Designing a nanobody against ZapA

ZapA is a bacterial cell division protein, here from Pseudomonadota.

Target sequence: MSNTSLGAELQQLSYSLEILIIKEPDIDRKEQLREKLQKVLNIIRELVDANVLAATQEYTKARESVEQVNAKILVAIQDLAKVAETINNVSKALDILEKLLKAAKP

Starting nanobody: QVQLQESGGGLVQAGGSLRLSCAASGSISSNPVMTWYRQAPGKQREWVATMLPKGQLVYASSVEGRFTLSRDNAKNTVYLQMNSLKPEDTAVYYCNLYQDFQRYWGQGTQVTVSS

Predicted complex (target, then binder):
Amino acid sequence: MSNTSLGAELQQLSYSLEILIIKEPDIDRKEQLREKLQKVLNIIRELVDANVLAATQEYTKARESVEQVNAKILVAIQDLAKVAETINNVSKALDILEKLLKAAKP
Amino acid sequence: QVQLQESGGGLVQAGGSLRLSCAASGSISSNPVMTWYRQAPGKQREWVATMLPKGQLVYASSVEGRFTLSRDNAKNTVYLQMNSLKPEDTAVYYCNLYQDFQRYWGQGTQVTVSS
């Protein structure tokens, strides 16, 4: 069972998405992945600015969600048939990250 | 304040092998992303291989099965073992380290594969 920080999981997410973008031959799916990566990068910047506290329930849910998506991206890198499902899973993780961000802001 | 030092490039005949090293110094996190890129004359920089923060190794299709990443954590050094080299592998190879959302580049090392 991993005890990695949310920051480490987000770093993995951003780089593994870049690799998936490189490997994905379909232009529409490649563009969808780029859009998700941009949203991930934007929310990382906002989370850093908000000084998110690691001990909250929202932090724990976000870390676990990103960890699960990271595992799915690694599968998709090996099997590109999984990319469409993976795009949906990234979207769900982004929703959870948005909730974390809202909880950290007044 | 991270510095990367590449080494191990050179001239080799087709079918031969080389091992590239990328030594990192300075404030290195426990799980940086280590990547090799290459750039041949007149071409865009091409991704070669990445060691992800959790230790997973991913390779470009053009090198998979021939190139192998490894890491010596005690030396903060990543290696690229290049076997079965082809003239198409001729390029300047660059090491990249990504940590704390910042990127660091090495100076590059020339690999030349003669036929």
């Amino acid at each position: 069972m991993s005890n990695t920080s949310l920051g480490a999981e987000l770093q993995q997410l951003s780089y593994s998405l870049e690799i998936l973008i490189i490997k994905e031959p379909d232009i529409d799916r490649k563009e969808q992945l780029r859009e998700k990566l941009q949203k991930v990068l934007n929310i990382i910047r906002e989370l850093v600015d908000a000084n998110v506290l690691a001990a909250t329930q929202e932090y724990t849910k976000a870390r676990e969600s990103v960890e699960q998506v990271n595992a799915k991206i690694l599968v998709a890198i090996q099997d590109l048939a999984k990319v469409a499902e993976t795009i949906n899973n990234v979207s769900k993780a982004l929703d959870i990250l948005e909730k974390l961000l809202k909880a950290a802001k007044p | 304040q991270v510095q990367l030092q590449e080494s191990g490039g050179g001239l080799v005949q087709a079918g031969g092998s080389l091992r590239l090293s990328c030594a990192a110094s300075g404030s290195i996190s426990s799980n940086p992303v280590m990547t090799w890129y290459r750039q041949a004359p007149g071409k865009q920089r091409e991704w070669v291989a990445t060691m992800l923060p959790k230790g997973q190794l991913v390779y470009a299709s053009s090198v998979e099965g021939r190139f192998t990443l490894s890491r010596d954590n005690a030396k903060n050094t990543v290696y690229l073992q290049m076997n079965s080299l082809k003239p198409e592998d001729t390029a300047v190879y660059y090491c990249n380290l990504y940590q704390d959302f910042q990127r660091y580049w090495g100076q590059g090392t020339q690999v030349t594969v003669s036929s």

The site is largely helical, taking in ZapA's Q11, Q12, Y15 and I19, the acidic E9, E18 and E67, and the hydrophobic I44, L74 and I77. Numbering runs sequentially along each chain, not by an antibody scheme. All structures and binding changes here are computed, not measured in the lab. Each step mutates the nanobody and is compared with the baseline, the best design so far.

1. What do L52E and Y98R do? L52 in CDR2 rests against ZapA's Y15 and S16, while Y98 in CDR3 touches that tyrosine and makes a backbone hydrogen bond to ZapA's Q11. The pair underperforms badly in silico, with no reliable pose. Charges may be poorly tolerated against the aromatic ring.

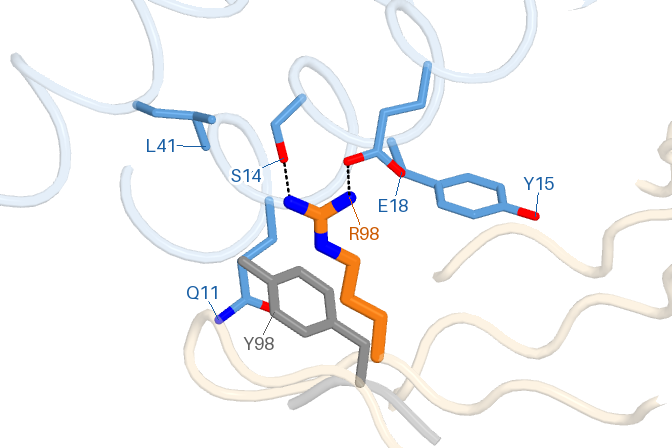
Y98R near ZapA's Q11, Y15 and E18, with the old side chain gray, the new one orange and target residues blue. Throughout, dashed lines are the polar contacts of just the one model drawn; the description keeps to bonds found in a majority of the models.

2. How about L52Q with F101Y, where CDR3's F101 touches ZapA's Q11 and I44? This variant also underperforms heavily in silico and cannot be placed with confidence. Both mutations add polarity at nonpolar contacts, a plausible cost.

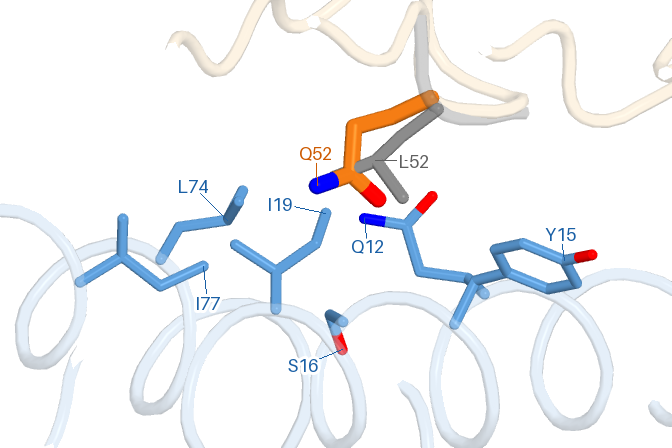
L52Q near ZapA's Y15, S16 and L74, with the variant laid onto the earlier design's pose.

3. Can P53H and D100Y help? P53 in CDR2 meets ZapA's Q11 and Q12, and D100 in CDR3 only grazes Q11. In silico, they underperform. H53 hydrogen-bonds to ZapA's Q12 and Y100 makes a backbone bond to Q11, but the binder's L52 loses its contacts, which may outweigh those gains.

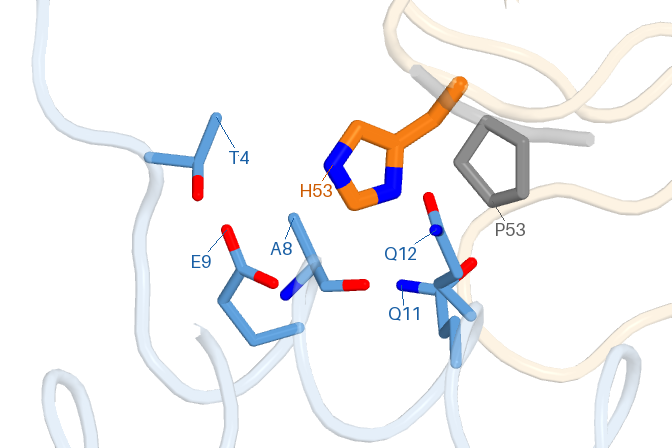
P53H beside ZapA's A8, Q11 and Q12.

4. What if L52F and Y98F put phenylalanines at the two positions from step 1, both against ZapA's Y15? Together they outperform the baseline in silico and are carried forward. F52 keeps leucine's contacts and adds ZapA's Q12 and L74, while F98 lies against Q11 and Y15. A broader nonpolar surface probably helps, though neither mutation is tested alone.

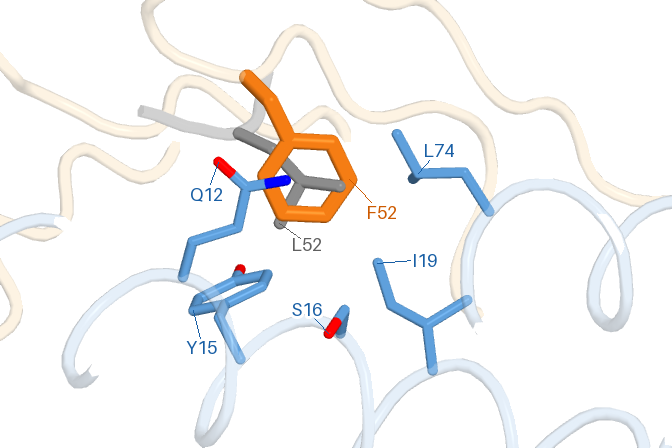
L52F among ZapA's Q12, Y15, S16 and L74.

5. Where do K54E and F98M lead? K54 in CDR2 forms salt bridges with ZapA's E9 and E67, and F98 covers Q11 and Y15. The result underperforms severely in silico, without a dependable pose. Placing an acid beside two acids is the likelier cause.

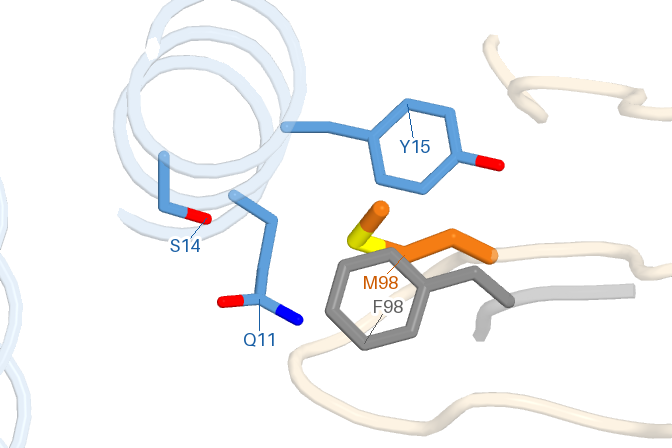
F98M beside ZapA's Q11, S14 and Y15.

6. Does T50V alone matter, given that CDR2's T50 touches ZapA's Y15? It underperforms by a wide margin in silico. Valine still meets the tyrosine, but the binder's W47 and V58 lose ZapA's I22 and I77, respectively. Only a hydroxyl has become a methyl, so that hydroxyl may support the binding geometry; the contacts do not show how.

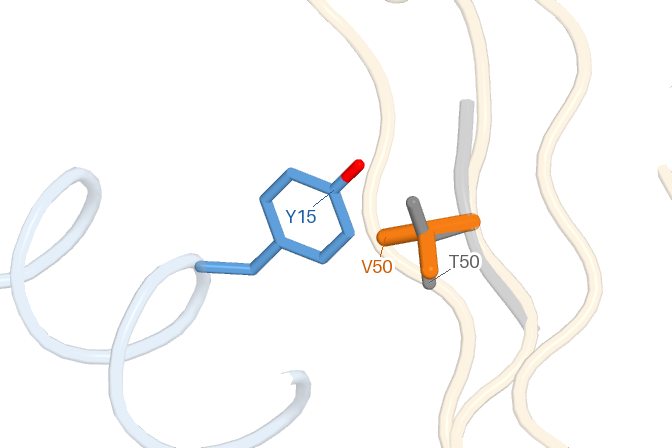
T50V beside ZapA's Y15, with the old binder laid onto the new pose.

7. And T50L with K54N, replacing the same threonine and the lysine paired with ZapA's E9 and E67? In silico, the design underperforms sharply and yields no trustworthy pose. Losing either the hydroxyl or the positive charge could be responsible.

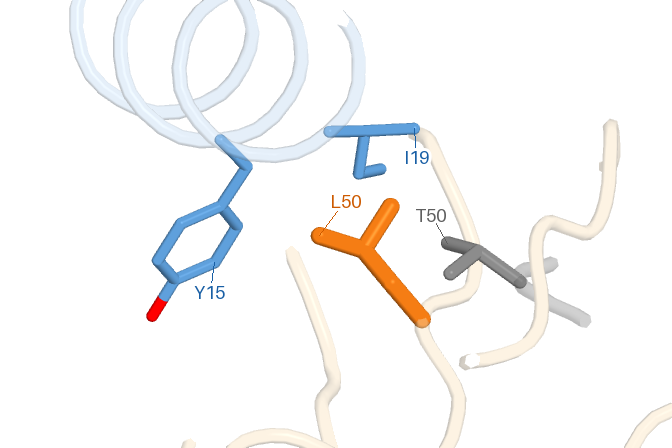
T50L near ZapA's Y15 and I19.

8. How do F98D and Q99A fare in CDR3? F98 lies against ZapA's Q11 and Y15, while Q99 merely brushes Q11. They underperform in silico. D98 still touches the tyrosine and makes a backbone bond to ZapA's Q11, but the binder's N31 and D100 lose theirs. Aspartate may be a poor cover for the ring.

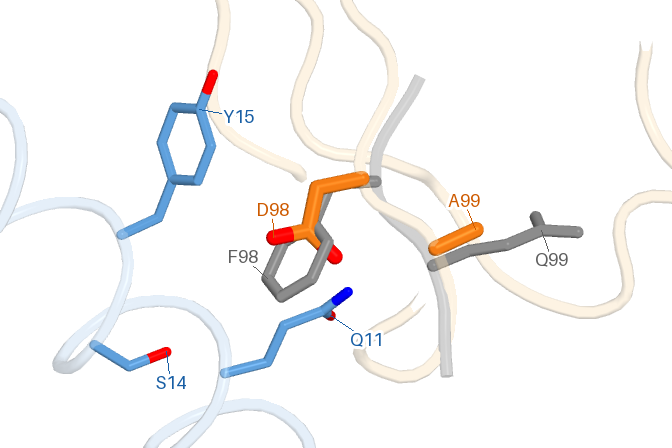
F98D and Q99A near ZapA's Q11, S14 and Y15.

9. What comes of V33I and D100N? V33 in CDR1 touches ZapA's Y15, and D100 has a backbone hydrogen bond to Q11. This pair outperforms in silico and joins the baseline. I33 extends to ZapA's Q11 and Q12, and N100 keeps the bond. Fuller packing, one less negative charge, or both may explain the gain.

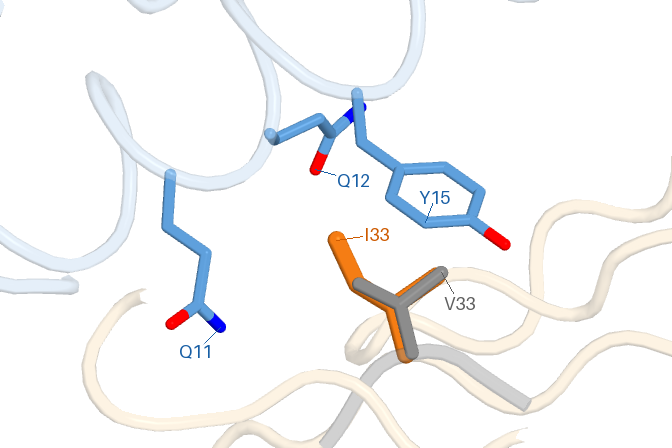
V33I against ZapA's Q11, Q12 and Y15.

10. What happens with N96D and F101P? N96 in CDR3 hydrogen-bonds to ZapA's Y15, while F101 contacts L10, Q11 and I44. The variant underperforms greatly in silico. D96 hardly reaches the tyrosine, and P101 has no lasting contact. Proline lacks the ring's reach and may also distort the loop.

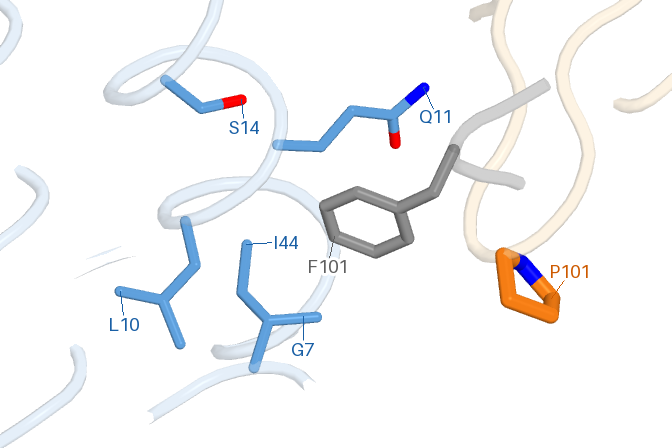
F101P near ZapA's L10, Q11 and I44.

11. Can K54Y and R103N stand in for two basic residues? K54 pairs with ZapA's E9 and E67, and CDR3's R103 pairs with E18 and touches Y15. In silico, they underperform by a long way. Y54 meets ZapA's T4 instead, and N103 only skims Y15. The lost salt bridges are the likely reason.

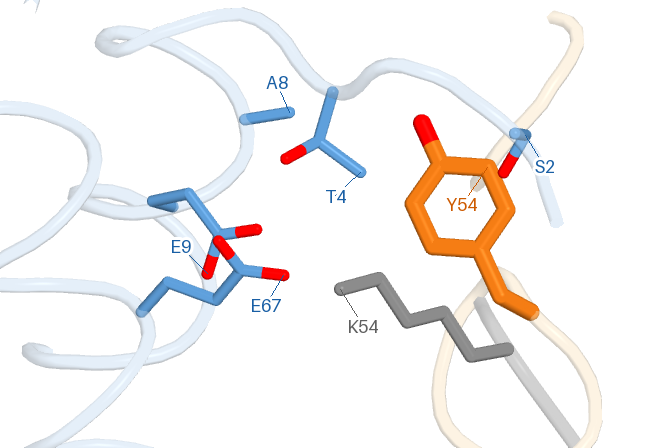
K54Y near ZapA's T4, E9 and E67.

12. What about V58G and F101I? V58 in CDR2 touches ZapA's I77, and F101 spans L10, Q11 and I44. The combination underperforms steeply in silico. G58 loses ZapA's I77, although the framework's W47 picks it up, and I101 retains only I44. Both smaller residues probably leave hydrophobic surface uncovered.

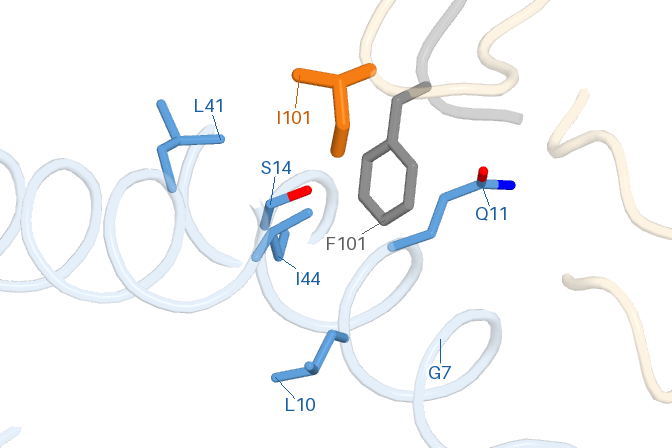
F101I near ZapA's L10, Q11 and I44.

13. Do I33K and T50I suit the site? I33 touches ZapA's Q11, Q12 and Y15, and T50 now meets Y15 and I19. They underperform drastically in silico, and no convincing pose emerges. Burying a lysine may be costly, and the threonine hydroxyl is gone again.

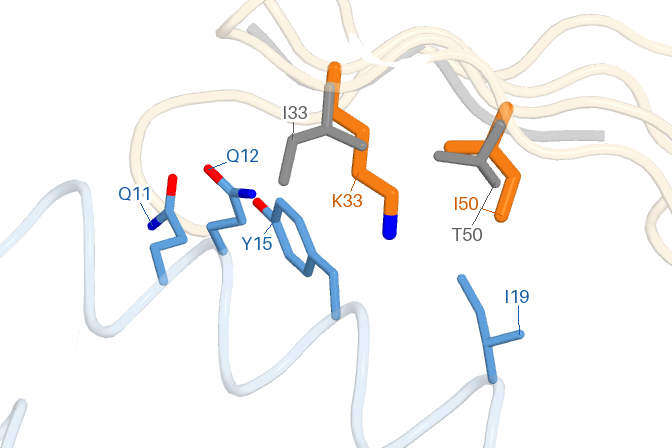
I33K and T50I near ZapA's Q12, Y15 and I19.

14. What does P53I do alone, now that the proline only grazes ZapA's Q12? It outperforms in silico and becomes the baseline. I53 contacts ZapA's A8, E9 and Q12, with a backbone hydrogen bond to Q12. Isoleucine offers both a branched nonpolar side chain and the backbone NH that proline lacks. Since histidine frees that NH too, side-chain fit may matter, though D100Y clouds step 3.

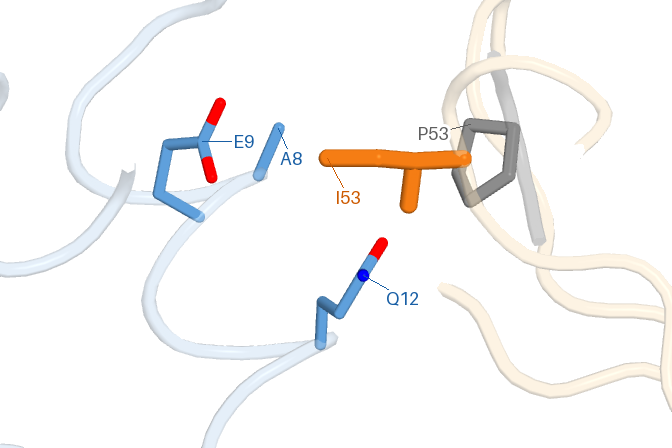
P53I against ZapA's A8, E9 and Q12.

15. How do T35M and F98K compare? T35 in CDR1 touches and hydrogen-bonds to ZapA's Y15, and F98 covers Q11 and Y15. In silico, this design underperforms. Both new residues still meet the tyrosine, but its hydrogen bonds to binder positions 35 and 96 disappear, which may account for the drop.

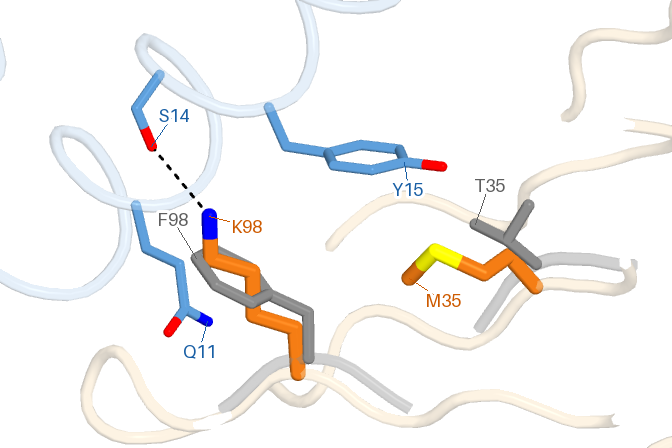
F98K and T35M around ZapA's Q11 and Y15.

16. What follows from F98L and R103A, replacing that same ring and the arginine paired with ZapA's E18? The variant roughly matches the baseline in silico and is not kept. L98 preserves the packing and adds a backbone bond to ZapA's Q11, while A103 loses steady contact. The E18 salt bridge may be dispensable, or leucine may compensate.

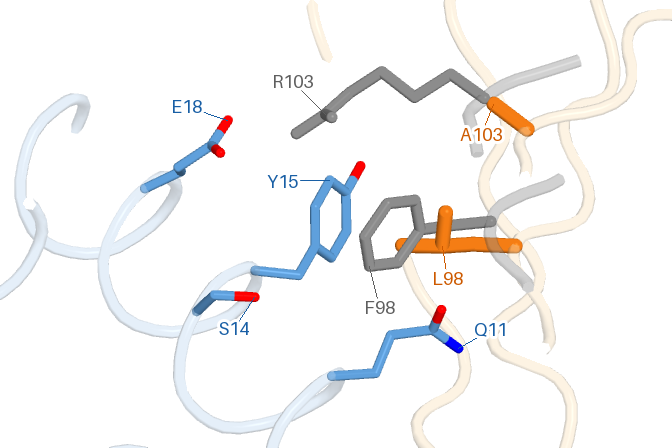
F98L and R103A near ZapA's Q11, Y15 and E18.

The best design comes from step 14 and carries V33I, L52F, P53I, Y98F and D100N. It far outperforms the start in silico, with a confidently predicted interface.

Final nanobody: QVQLQESGGGLVQAGGSLRLSCAASGSISSNPIMTWYRQAPGKQREWVATMFIKGQLVYASSVEGRFTLSRDNAKNTVYLQMNSLKPEDTAVYYCNLFQNFQRYWGQGTQVTVSS

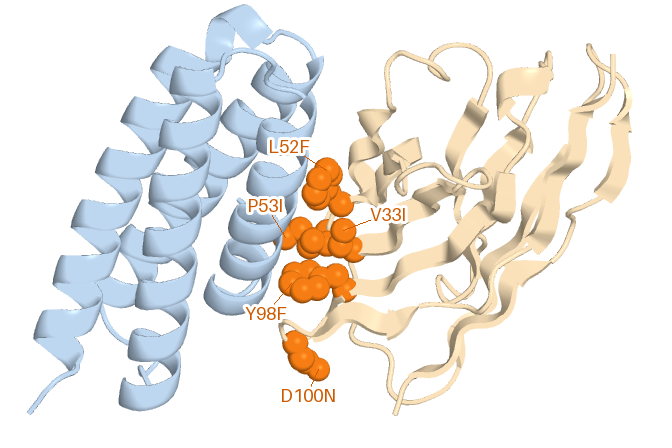
The final complex, with ZapA pale blue, the nanobody pale orange and side chains that differ from the start as orange spheres.

What does ZapA want from a binder? The predictions favor surrounding its Y15 with nonpolar side chains, the binder's I33, F52 and F98, alongside hydrogen bonds from T35, Y37 and N96. Leucine appears tolerable at 98. They also favor the binder's I53 against ZapA's A8 to Q12 stretch, F101 against L10 and I44, and V58 against I77. Binder position 54 seems to need a positive charge for ZapA's E9 and E67, while the case for R103 is weaker. N100 keeps a backbone bond to ZapA's Q11.

The predictions discourage nonpolar replacements for the binder's T50, charges at 33, 52 or 98, and smaller side chains at 58 or 101. Only T50V and P53I are tested singly, so the other preferences are inferred from paired mutations and modelled contacts.